The target is the sensory histidine kinase UhpB from Enterobacteriaceae.

Target sequence: MYDSVRRLLGRLRPRQLDDLSLEQAVRSLMREMELESRGIVSHLDWRIDEPTLSEGQRVTLFRVCQEGLNNIVKHANASAVTLQGWQQDDRLMLVIEDDGCGLPPGSGQQGFGLAGMRERVKALGGTLAISCTHGTRVSVSLPLRSHHV

Starting binder: SEEKARRAAIYARVKEIMGPPSDEKAEKEFIENPEKLRAWLGIVERFYEWRLSLTSSEEEKAEIREKLAGVRELQ

Every structure and effect described here came from computational prediction, and none was measured.

## Design 1: F30D/E60H

The binder's F30, in helix 2, lay against target V41, while E60, in helix 4, touched target Q88. The predicted effect of F30D/E60H was strongly negative, and the binder could not be placed reliably. Aspartate is a poor partner for a valine side chain, though the histidine may share the blame.

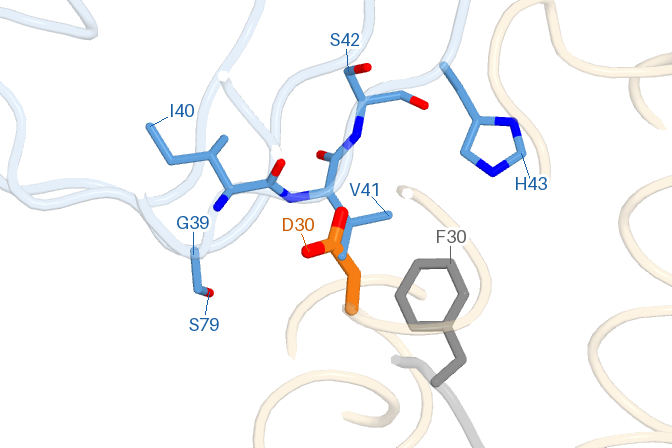
F30D overlaid on the earlier pose near target V41, H43 and S79, with the old side chain gray, the new one orange and target residues blue. In every panel, a dashed line is a polar contact in that particular model; the text goes by what most predictions agree on, which may be fewer bonds.

## Design 2: R46T/W50Q

Both edits fell in binder helix 3. R46 touched target H134 and made a backbone hydrogen bond with R137, and W50 covered target W86, V95, R137 and S139. Here the predicted effect was negative by a wide margin. No dependable pose emerged, perhaps because two smaller polar side chains left too much of this surface uncovered.

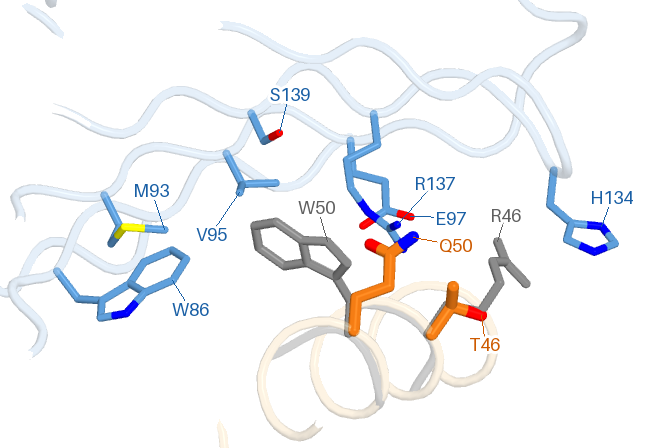
R46T/W50Q overlaid on the earlier pose near target W86, V95, H134 and R137.

## Design 3: L54N

L54, late in binder helix 3, only grazed target Q88 and M93. Changing it to asparagine had a positive predicted effect, and this design became the baseline.

N54 formed a backbone hydrogen bond with target Q88. Elsewhere, binder R46 gained a salt bridge to target E97 and binder W50 reached M93, while binder E60 left Q88. A polar residue probably suited this edge better than a leucine with little to bury.

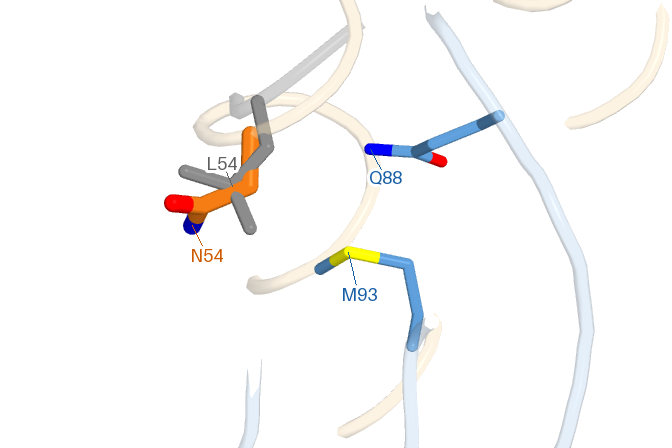
L54N beside target Q88 and M93.

## Design 4: A39E/W40Y

Early in binder helix 3, A39 rested against target D99, and W40 against target H43 and A80. The pair A39E/W40Y had a large negative predicted effect and left the pose uncertain. Glutamate may have been repelled by D99, and tyrosine offers a smaller ring surface than tryptophan, but the two could not be separated.

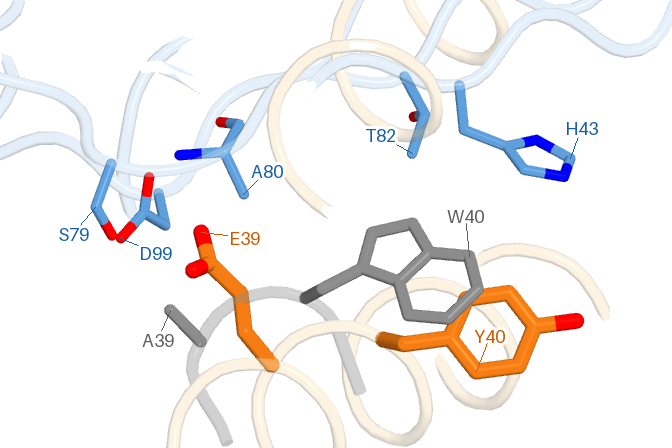
A39E/W40Y overlaid on the earlier pose near target H43, A80 and D99.

## Design 5: F47T/T55K

Binder F47, midway along helix 3, sat on the target's strand residues Q84, W86 and V95. T55, in the following loop, hydrogen-bonded to target Q88. The predicted effect was negative.

T47 kept V95 and hydrogen-bonded to target E97 but no longer covered Q84 or W86. K55 made a backbone hydrogen bond with Q88, while binder N54 lost its own. The new polar contacts apparently did not repay the loss of the ring.

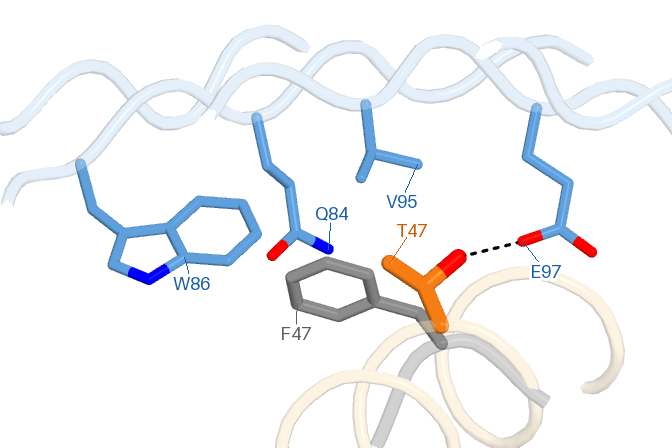
F47T among target Q84, W86, V95 and E97.

## Design 6: F47Y/R51A

This design changed binder F47, still over target Q84, W86 and V95, together with R51, which leaned on W86 from one helical turn away. For F47Y/R51A the predicted effect was sharply negative, with no trustworthy binding arrangement. Alanine gave up arginine's reach, and tyrosine added a hydroxyl needing room and a partner; either could have mattered.

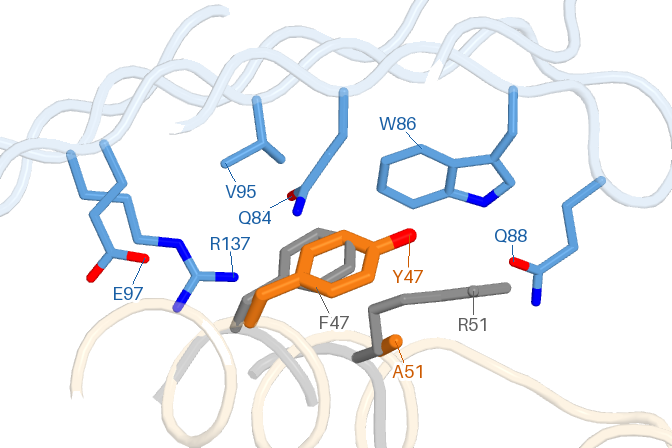
F47Y/R51A near target Q84, W86, Q88 and V95.

## Design 7: I43L/W50I

Binder I43, in helix 3, nestled among target A80, T82, E97, D98 and D99. Binder W50 spread over target W86, M93, V95, R137 and S139. The predicted effect was strongly positive, and both edits entered the baseline.

The pose shifted. L43 kept the isoleucine's partners and added target V81, while I50 settled on Q84 and W86. Binder F30, R46 and F47 gained packing with target S79, E97 and D45, respectively, whereas binder K25, E29 and K36 lost contacts with E36, V41 and G39. A differently branched side chain at 43 and a smaller hydrophobic one at 50 may have let the helix seat better, but neither edit was tested alone.

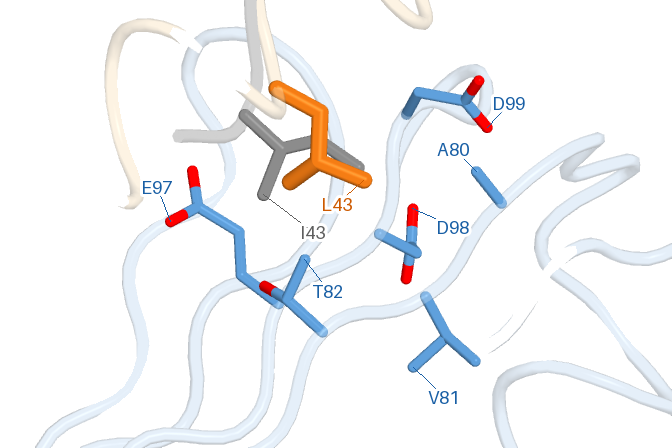
I43L among target A80, V81, T82 and E97 to D99.

## Design 8: M18E/K25R

M18, in binder helix 1, lay against target H43, and K25, in helix 2, brushed target E36 and S37. These edits produced a large negative predicted effect.

E18 hydrogen-bonded to H43, and R25 made only glancing contact with target E36 through G39. Binder D23 came away from target E36 and binder F30 from V41. Those losses may have outweighed the new hydrogen bonds, although the contacts hardly explain so large a drop.

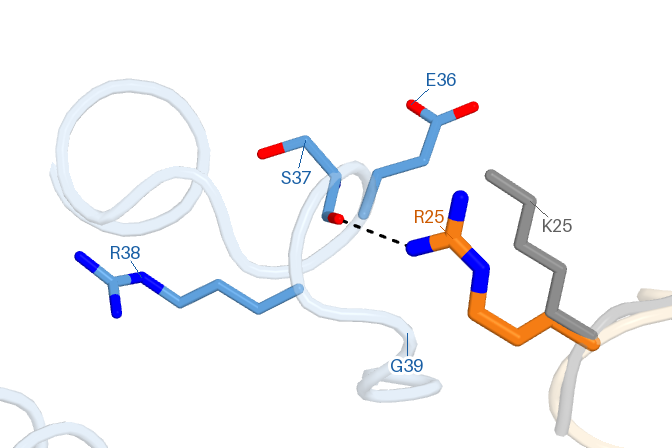
K25R near target E36 to G39, with the old binder laid onto the new pose.

## Design 9: L43H/F47L

Binder L43 occupied the patch formed by target A80 to T82 and E97 to D99, and binder F47 now lay across target D45, T82 and Q84. With L43H/F47L, the predicted effect was heavily negative and no convincing pose was found. A polar ring at 43 and the loss of a flat ring at 47 probably disturbed the center of the interface.

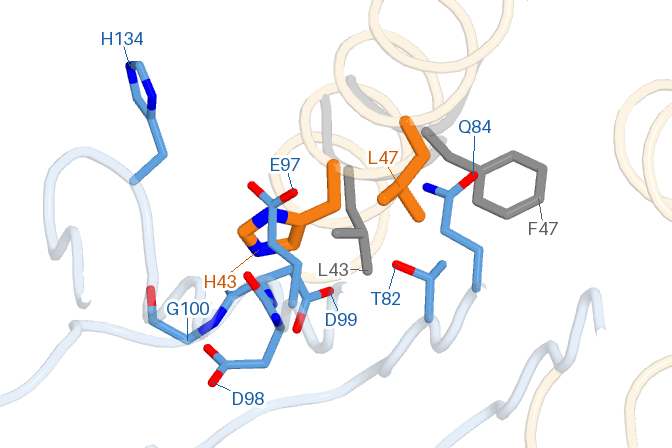
L43H/F47L overlaid on the earlier pose near target T82, Q84 and E97 to D99.

## Design 10: F47Y/N54M

In the baseline, binder F47 covered target D45, T82 and Q84, while binder N54 hydrogen-bonded to target R47 and touched W86. The predicted effect came out negative.

Y47 kept the ring's partners, adding target H43 and a backbone hydrogen bond with Q84. M54 touched target R47 and W86 without the hydrogen bond. Binder F30 lost target V41, and binder L43 lost V81. The missing bond or this looser packing may explain the decline.

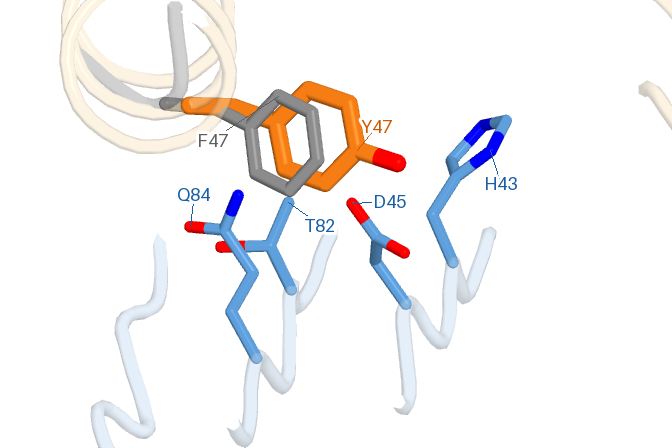
F47Y beside target H43, D45, T82 and Q84.

## Design 11: K25Y/W40K

Binder K25 only skimmed target E36 and S37, whereas binder W40 pressed against V41 and A80. A strongly negative predicted effect followed, and the complex had no reliable pose. W40K is the likelier cause, since it put a flexible, charged side chain on a nonpolar patch, but K25Y was not tested separately.

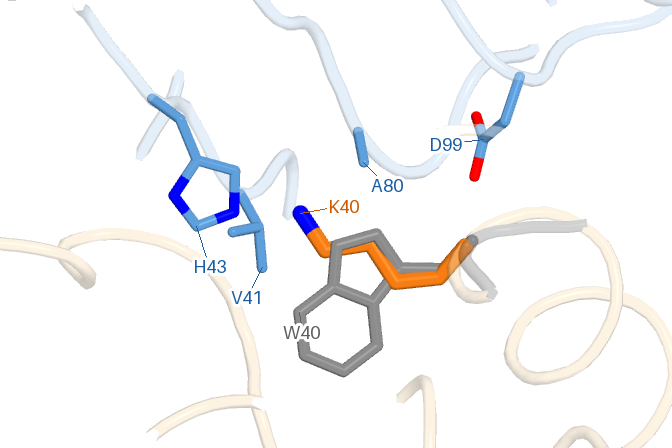
W40K overlaid on the earlier pose near target V41, H43, A80 and D99.

## Design 12: L43G

This single edit concerned the binder leucine lodged between target A80 to T82 and E97 to D99. Its predicted effect was negative and large, leaving no credible pose. Glycine would empty that space and could also destabilize helix 3, so this position appears to need a substantial side chain.

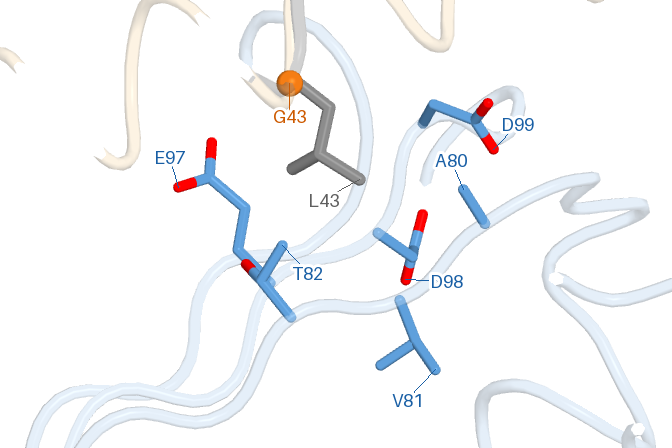
L43G overlaid on the earlier pose near target A80 to T82 and E97 to D99.

## Design 13: M18T

Binder M18, against target H43, was changed to threonine. The predicted effect was essentially neutral, and the baseline stayed as it was. T18 still touched H43, and binder W40 gained a hydrogen bond to that residue. Methionine's length therefore seemed unnecessary for this contact.

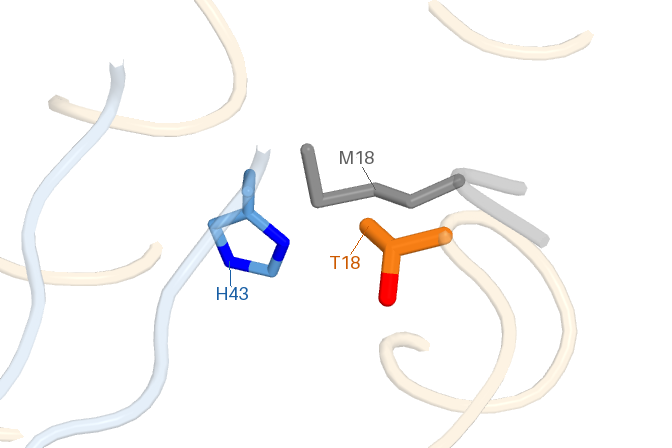
M18T beside target H43.

## Design 14: E29L/A39G

E29, in binder helix 2, had no persistent target partner, and binder A39 rested on target D99. Together the edits gave a positive predicted effect and were carried into the baseline.

The new residues made only faint contact, L29 with target G39 and S79, and G39 of the binder with target D99. Binder K36 and W40 gained hydrogen bonds to target S79 and H43, and binder F47 a backbone one with Q84. The benefit may thus have been indirect, with one or both edits letting neighbors settle.

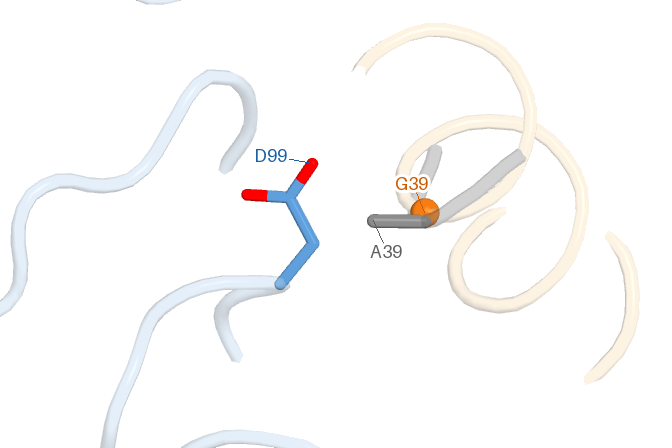
A39G beside target D99.

## Design 15: S22Q/F30L

S22, in the loop after binder helix 1, had no lasting contact, while binder F30 spanned target V41 and S79. The predicted effect proved strongly negative.

Q22 lightly brushed target R27, M30, R31, E36 and S42, and L30 kept only V41. The hydrogen bonds from binder W40 to target H43 and from binder N54 to target R47 disappeared. Scattered light contacts apparently could not replace these interactions.

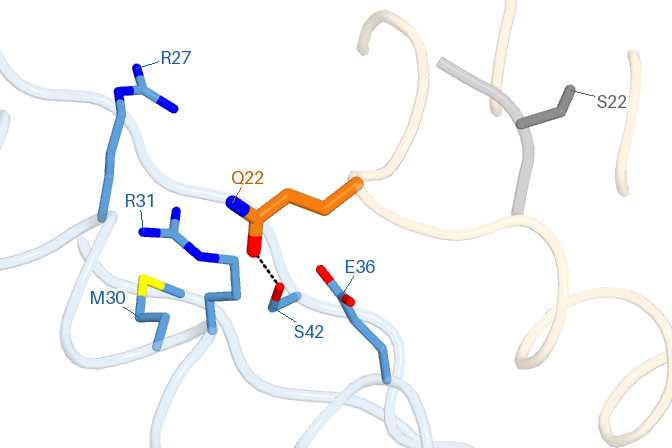
S22Q near target R27, M30, R31, E36 and S42, with the old binder laid onto the new pose.

## Design 16: K36L/N54V

These positions lie toward opposite ends of binder helix 3. K36 touched and hydrogen-bonded to target S79, and N54 hydrogen-bonded to target R47 while touching W86. For this pair, the predicted effect was steeply negative.

L36 only grazed target S79 and D99, and V54 retained just W86. Binder W40 and L43 also lost contacts with D99. Neither new side chain can hydrogen-bond, which probably loosened both ends of the helix.

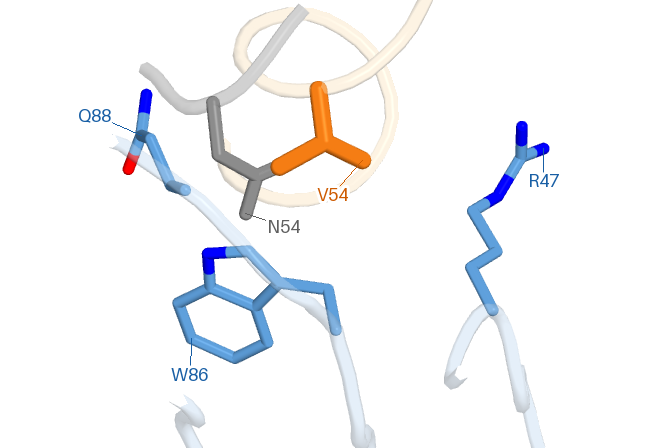
N54V near target R47, W86 and Q88.

## Design 17: F30L

Here binder F30, lying across target V41 and S79, was changed by itself. The predicted effect was negative, though less so than in design 15.

L30 held S79 but lost V41, and the hydrogen bonds from binder K36 to target S79 and from binder W40 to target H43 were lost too. In both F30L designs leucine reached only one side of the patch, suggesting that the ring was needed to span it. The comparison also implied that S22Q had added to the earlier cost.

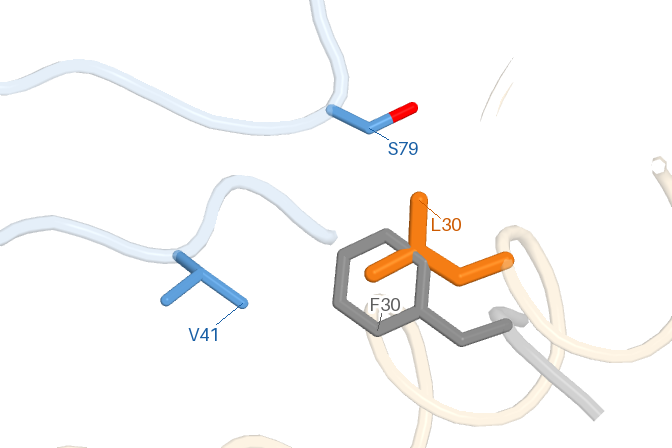
F30L beside target V41 and S79.

## What the predictions favor

Design 14 was the best overall, carrying E29L/A39G/I43L/W50I/L54N. Its interface was predicted with confidence and was rated far above that of the starting binder.

Final binder: SEEKARRAAIYARVKEIMGPPSDEKAEKLFIENPEKLRGWLGLVERFYEIRLSNTSSEEEKAEIREKLAGVRELQ

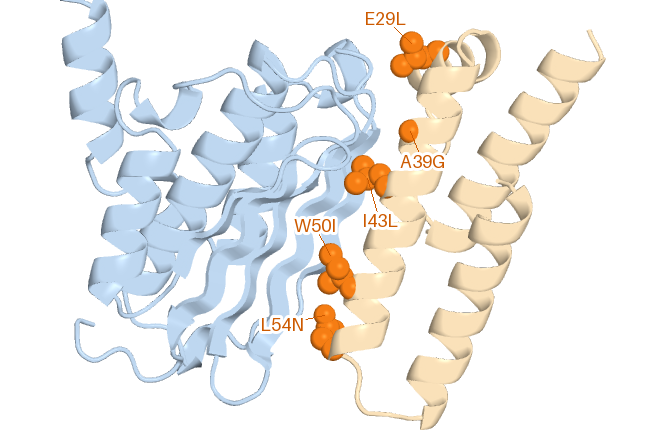
The final complex, with the target pale blue, the binder pale orange and side chains that differ from the start as orange spheres.

The predictions favor a binder that lays helix 3 across the target's strands, with a hydrophobic center and polar ends. At the center they favor binder L43 between target A80 to T82 and E97 to D99, W40 on target H43 and A80, F47 over D45, T82 and Q84, and I50 on Q84 and W86. From helix 2, binder F30 bridges target V41 and S79.

Around this center, they favor polar side chains with specific partners: binder K36 and N54 hydrogen-bonding to target S79 and R47, and binder R46 and R51 forming salt bridges with target E97 and D45. Binder position 39 appears best kept small, while position 18 tolerates threonine.

The clearest things to avoid are glycine at binder position 43 and leucine at 30, each tested alone. Evidence from paired edits also argues against replacing W40 or F47, placing an acid beside target D99, or making binder positions 36 and 54 hydrophobic.